The target is a YdhG-like domain-containing protein from Occultella.

Target sequence: MGGRVEDVTGGLDAPVREIVQRLRDLVAGTIPQVLEEPDPASGLIGYSFKPGTYTFLVAGIAPHTAHVNLMFARGAELADHDPGELLEGTGKRARHIRFVTATDVDRPGIQELLAEAARRTPRP

Starting nanobody, numbered sequentially rather than by an antibody scheme: QLQLVESGGGLVQAGGSLRLSCTASGSPFSMGWFRQGPGKEREFVAVIFIDIDFIYYVDSVKGRFTISRDNAKNTLYLQMNSLKSEDTAVYYCAARERDSVNKIYWGKGTRVTVSS

Co-folded model of the target and the binder:
């Protein structure tokens, strides 16, 4: 809301920015109705069907110095759709996939997880 | 409007530990910590998205700082271990309200000074 992607990614090294761009393309291509919501204050890019609540939140991109995490708000529910065991984390609901290089975005199963996450997320 | 009250700041030697607290009025959607060092802009430290229990830290504190909550007291904690001189800052609690998540509410801040 009101933030720009450049305000989130502007301080990142080029390899990390490439991963972010590849993930942005993958999310938008997988979930064409999803809204992209940069949050420079937290350093995150959110993806939801309606901004401002976790009810409609699907996923998020969380960049780090040398890697990027793709967070799934309902990741704990996705285990049966993750035969490649890509999901990491121990939180109550959220899980993430870790990306160290841009080619990590090409691993099988990521698109199917995004699609299932979208199916489980309410629409306004 | 959310009201936020921080406490726990102080003077500590490098390598030491400190725990910050932030008590919120109301029922926040997310809570977090930011800091502003001398001559620097305010920077993100950590956030929790409460209902999904998602915690995200800036890399410079990962492994040293831990965020946690006491739901009964509506209080967010920041446990700061292995403190370094570069952690010297005013630490601000921040929160987003459930009904208006595009507005960030800020506490007044609590000062942390790490001496060598």
């Amino acid at each position: 809301m009101g933030g720009r992607v450049e305000d989130v990614t502007g301080g990142l090294d080029a390899p990390v920015r490439e991963i972010v761009q590849r993930l942005r393309d993958l999310v938008a291509g997988t979930i064409p109705q999803v809204l992209e919501e940069p949050d420079p204050a937290s350093g995150l890019i959110g993806y939801s069907f309606k901004p401002g609540t976790y009810t409609f939140l699907v996923a998020g991109i969380a960049p780090h110095t040398a890697h990027v995490n793709l967070m799934f708000a309902r990741g704990a529910e996705l285990a049966d759709h993750d035969p490649g065991e890509l999901l990491e984390g121990t939180g109550k609901r959220a899980r993430h996939i870790r990306f160290v290089t841009a080619t990590d975005v090409d691993r099988p199963g990521i698109q199917e997880l995004l699609a299932e996450a979208a199916r489980r997320t309410p629409r306004p | 409007q959310l009201q936020l009250v921080e406490s726990g700041g102080g003077l500590v030697q490098a390598g030491g530990s400190l725990r910050l607290s932030c008590t919120a009025s109301g029922s926040p959607f997310s809570m977090g910590w930011f800091r502003q060092g001398p001559g620097k802009e305010r920077e993100f430290v950590a956030v929790i998205f409460i209902d999904i229990d998602f915690i995200y830290y800036v890399d410079s504190v990962k492994g040293r700082f831990t965020i946690s909550r006491d739901n009964a007291k509506n209080t967010l904690y920041l446990q700061m271990n292995s403190l370094k001189s570069e952690d010297t800052a005013v630490y601000y609690c921040a929160a987003r309200e459930r009904d208006s998540v595009n507005k960030i509410y800020w506490g007044k801040g609590t000062r942390v000074t790490v001496s060598s």

All structures and binding effects described here are computed predictions, not measurements.

The first mutant carries Asp51→Glu and Ile52→Leu. In the starting binder, Asp51 rests against target Tyr54 and makes a backbone hydrogen bond to target Arg93, while Ile52 touches both residues and target Ala73. The mutant scores far below the start, which remains the parent sequence. No reliable binding pose emerges, so the loss cannot be traced to either of these conservative mutations.

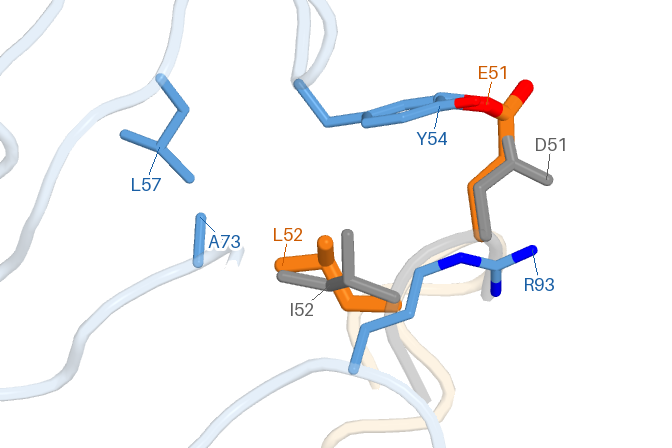
Asp51→Glu and Ile52→Leu, with old side chains in gray, new ones in orange, and target Tyr54, Leu57, Ala73 and Arg93 in blue. Each close-up shows one of several predicted models, with close polar atoms joined by dashes; only those that persist from model to model count as bonds in the text.

Phe49→Tyr, Asp53→Lys and Val101→Glu come together. Phe49 contacts target Leu44, Asp53 grazes target Gly91 and Lys92, and Val101 lies on target Gly52. The combination is predicted to be strongly deleterious and is dropped. The binder cannot be placed with confidence; adding polarity at two nonpolar contacts may contribute, as may the charge reversal.

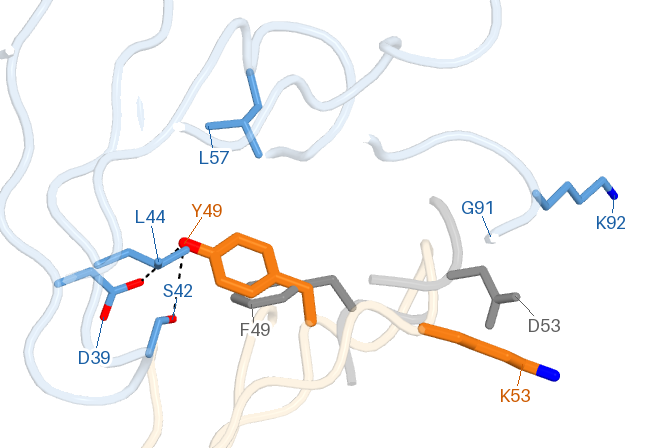
Phe49→Tyr and Asp53→Lys, with target Leu44, Leu57, Gly91 and Lys92.

Phe29→Leu is paired with Tyr56→Asn. Phe29 sits against target Thr53 and Tyr54, while Tyr56 covers target Leu44, Ala62 and His64 and hydrogen-bonds to the Pro63 backbone. This mutant ranks much higher and becomes the parent sequence. Leu29 keeps both neighbors, and Asn56 hydrogen-bonds to target His64 and the backbone of Ser42 and Gly43. Binder Val47 and Phe49 gain packing, although Asp51 loses its hydrogen bond. The smaller residues may let the binder settle differently, but neither can be credited alone.

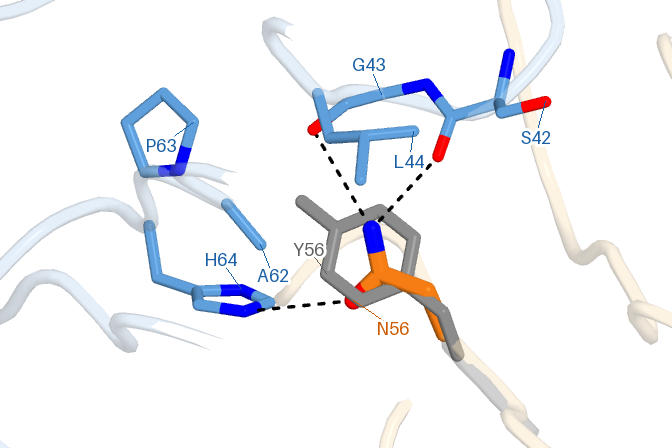
Tyr56→Asn among target Ser42, Gly43, Leu44, Ala62, Pro63 and His64.

Val47→Ser changes a residue that now leans on target Ser42. The modelled interaction gets much weaker, so valine stays. With no dependable pose to inspect, the loss of a small nonpolar support is only a plausible explanation.

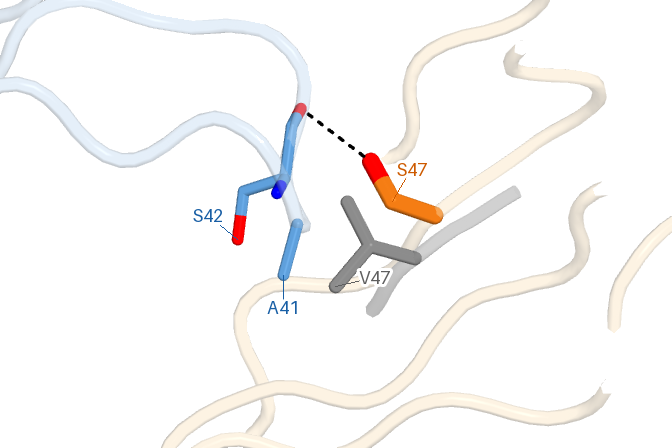
Val47→Ser beside target Ala41 and Ser42.

Asp51→Met replaces an acid that, in this parent sequence, only brushes target Tyr54 and Arg93. The mutation is predicted to be neutral and is not kept. Methionine packs against target Tyr54 and binder Ile52 reaches target Ala94, but binder Asp99 loses a backbone hydrogen bond with target Gly52. These changes may cancel.

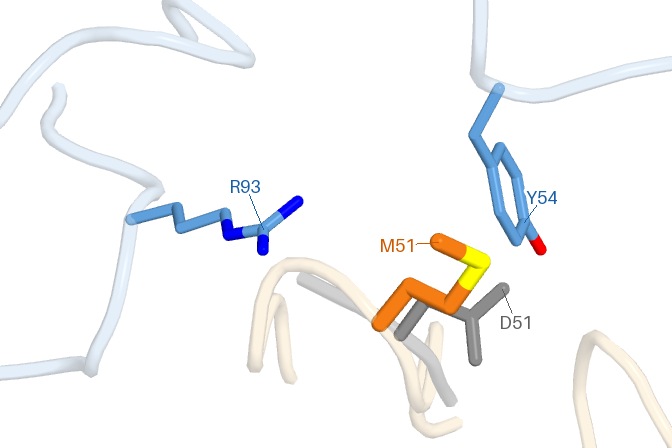
Asp51→Met near target Tyr54 and Arg93.

In Arg96→Leu, the original arginine forms a salt bridge with target Asp39. The result is computed to be highly unfavorable, and arginine is retained. Leucine finds no stable partner, and binder Phe54 and Val101 lose their hold on target Leu44 and Gly52, respectively. The charge pair probably helps position the wider interface.

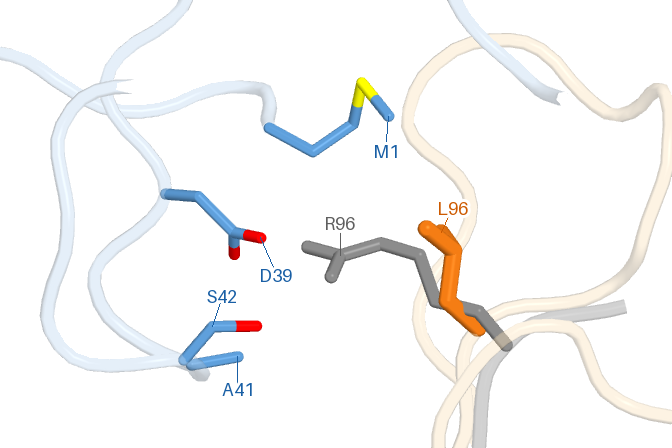
Arg96→Leu with target Met1, Asp39, Ala41 and Ser42.

Arg98→Val alters a residue in marginal contact with target Gly52. The mutant scores above the parent sequence and replaces it. Valine touches the same glycine just as lightly, so the contacts do not explain the gain.

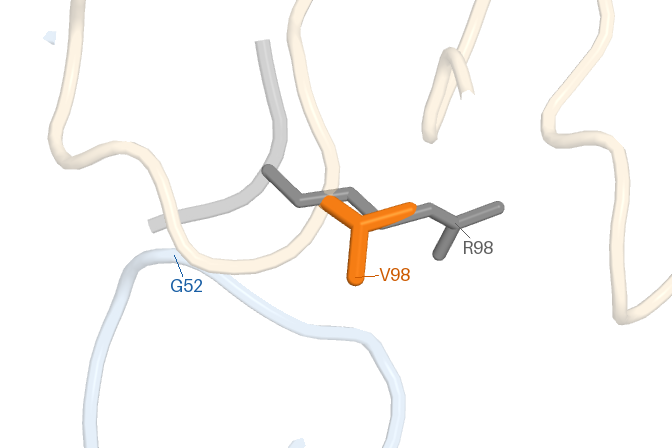
Arg98→Val next to target Gly52.

Asp51→Glu now appears alone, where aspartate makes a backbone hydrogen bond to target Arg93. The ranking is essentially unchanged, and aspartate stays. The longer glutamate lies against Arg93 and forms a salt bridge with it, while binder Asp53 meets target Gly91. The bridge may only just repay the cost of ordering and desolvating the side chains.

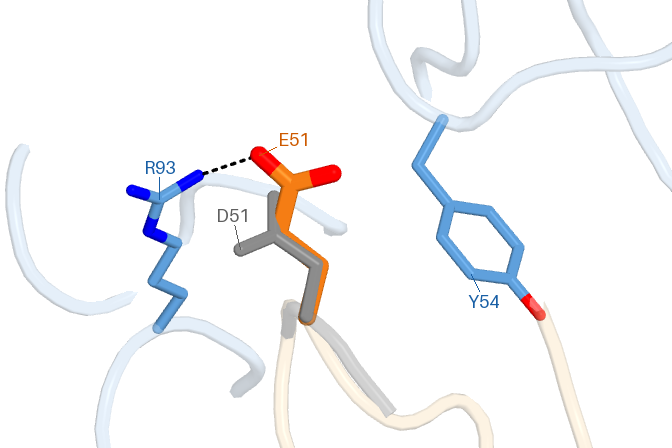
Asp51→Glu with target Tyr54 and Arg93.

Phe54→Ile exchanges a ring that rests on target Leu44 and Met71 for a branched side chain. This mutant ranks far lower and is set aside. Isoleucine keeps Met71 and adds target Ala73 but misses Leu44, and binder Phe49 and Ile52 also lose contacts. It seems too short to span this hydrophobic patch.

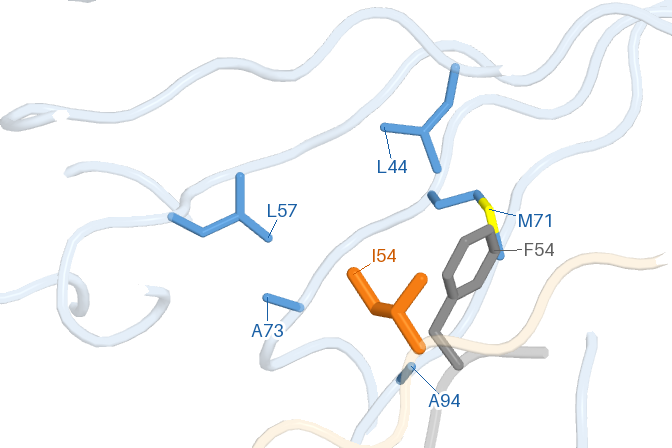
Phe54→Ile among target Leu44, Leu57, Met71, Ala73 and Ala94.

Leu29→Phe, Phe54→Trp and Asn56→Tyr combine two reversions with a larger ring. Leu29 contacts target Thr53 and Tyr54, Phe54 contacts target Leu44 and Met71, and Asn56 hydrogen-bonds to target Ser42 and His64. The set is predicted to be beneficial, and all three carry forward. Phe29 adds target Gly52, Trp54 adds target Ala62 and Ala94, and Tyr56 recovers its original contacts, while some packing at target Ala41 and Ser42 is lost. Since leucine and asparagine were favored as a pair earlier, tryptophan's broader coverage is a plausible cause, though it is not tested alone.

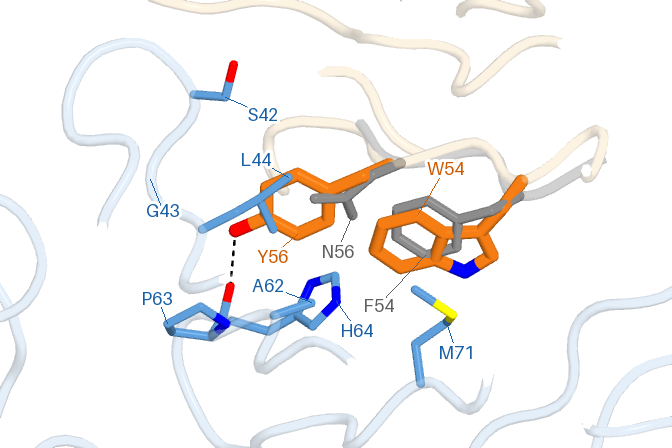
Phe54→Trp and Asn56→Tyr, with target Ser42, Leu44, Ala62, Pro63, His64 and Met71.

Asp99→Thr affects a residue whose backbone hydrogen-bonds to that of target Gly52. The modelled interaction gets weaker, leaving the parent sequence in place. Threonine makes no lasting contact, and binder Val101 parts from target Met1. Because the lost bond is between backbones, the side chain probably acts through loop shape.

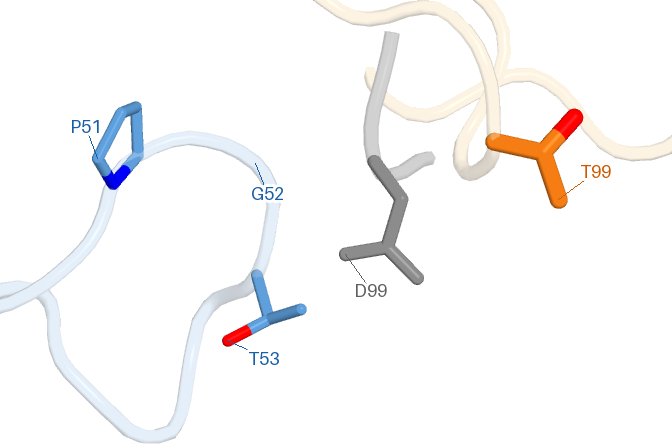
Asp99→Thr beside target Pro51, Gly52 and Thr53.

Ile50→His accompanies Trp54→Val. Ile50 makes a backbone hydrogen bond to target Tyr54, and binder Trp54 spans target Leu44, Ala62, Met71 and Ala94. Scoring far below the parent sequence, the pair is discarded. Histidine has no steady partner, valine retains only Ala94, and the binder shifts, taking Tyr56 off target Leu44. This fits a need for bulk at binder position 54, although histidine may share the blame.

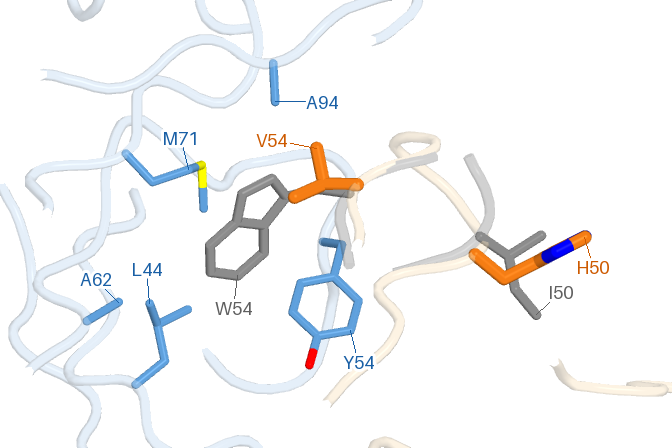
Ile50→His and Trp54→Val, with target Leu44, Tyr54, Ala62, Met71 and Ala94.

Phe29→Ile replaces the ring lying along target Gly52, Thr53 and Tyr54. The mutation is computed to be strongly unfavorable and is not adopted. Isoleucine holds only the packing and backbone hydrogen bond with Tyr54, and binder Asp99 and Val101 lose contacts too. Leucine kept target Thr53 in an earlier parent sequence, so branching close to the backbone may matter more than the missing ring.

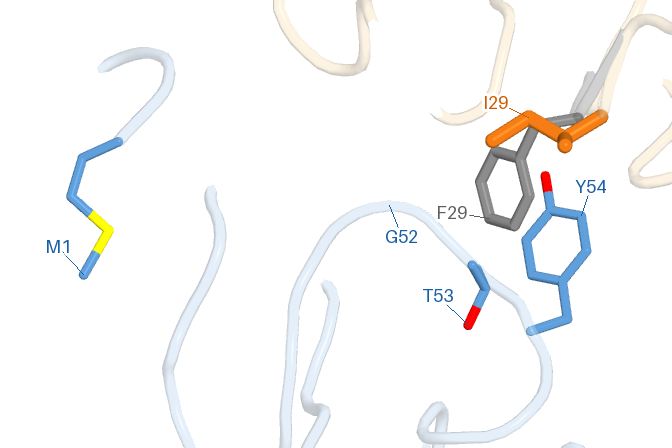
Phe29→Ile near target Met1, Gly52, Thr53 and Tyr54.

Asp51→Glu returns in the current parent sequence, where aspartate touches target Tyr54 and makes backbone hydrogen bonds to it and to target Arg93. Here the mutant ranks higher and is kept. Glutamate retains the Tyr54 packing and forms a salt bridge with Arg93, while binder Tyr56 gains packing on target Pro63. The earlier, neutral glutamate lacked the Tyr54 contact, suggesting that the benefit depends on surroundings that allow both interactions.

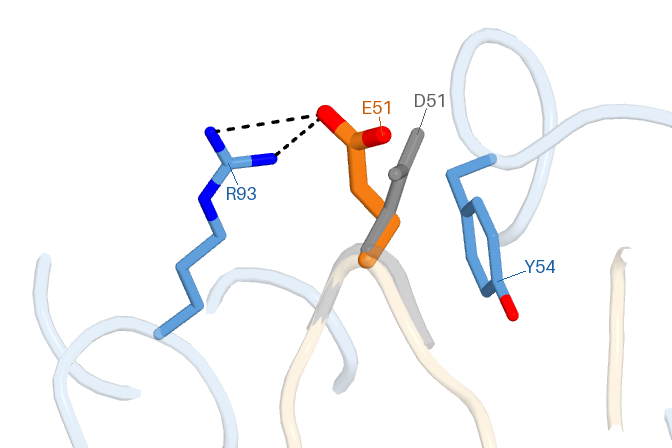
Asp51→Glu alongside target Tyr54 and Arg93.

Phe49→Thr changes a residue in contact with target Leu44 and Tyr54. The predicted effect is severely deleterious, and phenylalanine stays. Threonine makes no persistent contact, and binder Glu51 loses its salt bridge to target Arg93. The ring likely both fills hydrophobic space and steadies the adjoining loop.

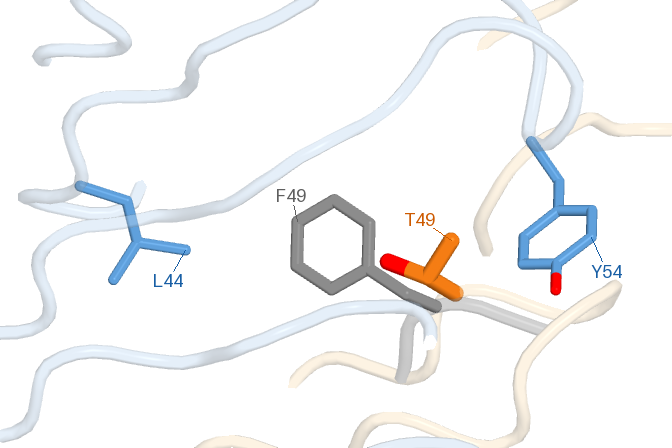
Phe49→Thr with target Leu44 and Tyr54.

Phe29→Asn, Trp54→Leu and Tyr56→Glu are made together. Phe29 lines target Gly52 through Tyr54, Trp54 covers the patch around target Leu44 and Met71, and Tyr56 reaches from target Leu44 to His64. The modelled interaction becomes far weaker, and the parent sequence stands. No trustworthy pose is found. Losing so much aromatic surface is a likely cause, but the separate effects are unknown.

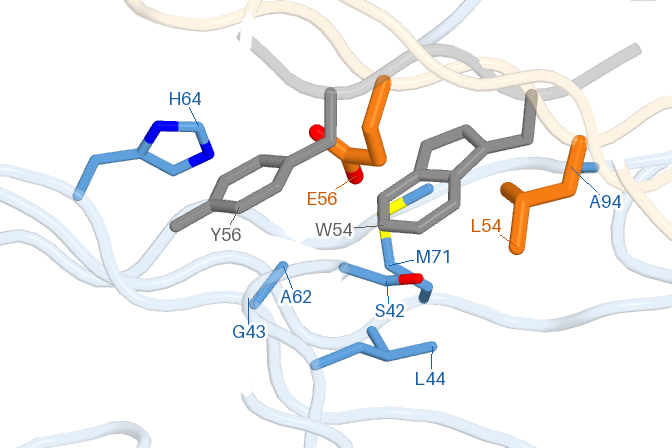
Trp54→Leu and Tyr56→Glu, with target Leu44, Ala62, His64, Met71 and Ala94.

The best design differs from the start by Asp51→Glu, Phe54→Trp and Arg98→Val. It ranks far higher than the start, and its interface is confidently predicted.

Final sequence: QLQLVESGGGLVQAGGSLRLSCTASGSPFSMGWFRQGPGKEREFVAVIFIEIDWIYYVDSVKGRFTISRDNAKNTLYLQMNSLKSEDTAVYYCAAREVDSVNKIYWGKGTRVTVSS

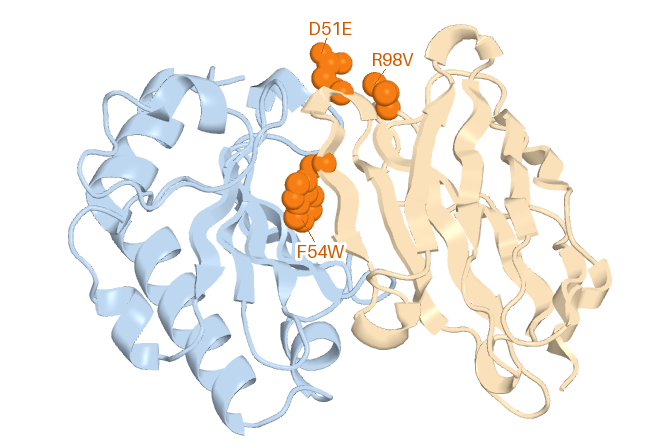
The final complex, with the target in pale blue, the binder in pale orange, and side chains that differ from the start as orange spheres.

Against this target, the predictions favor an aromatic core. Binder Trp54 covers target Leu44, Ala62, Met71 and Ala94, binder Phe49 links target Leu44 and Tyr54, and binder Phe29 lies along target Gly52 through Tyr54. Binder Tyr56 extends this core toward target His64, although Asn56 paired with Leu29 is favored when binder position 54 is phenylalanine. Binder Ile52 and Val101 add nonpolar packing, but neither is tested alone.

Around that core, the models favor complementary charges: binder Arg96 against target Asp39 and, depending on context, binder Glu51 against target Arg93. They also prefer valine to arginine at binder position 98 and aspartate to threonine at 99. They disfavor replacing the rings at binder positions 29, 49 and 54 with smaller β-branched residues, putting serine at 47, and exchanging Arg96 for leucine.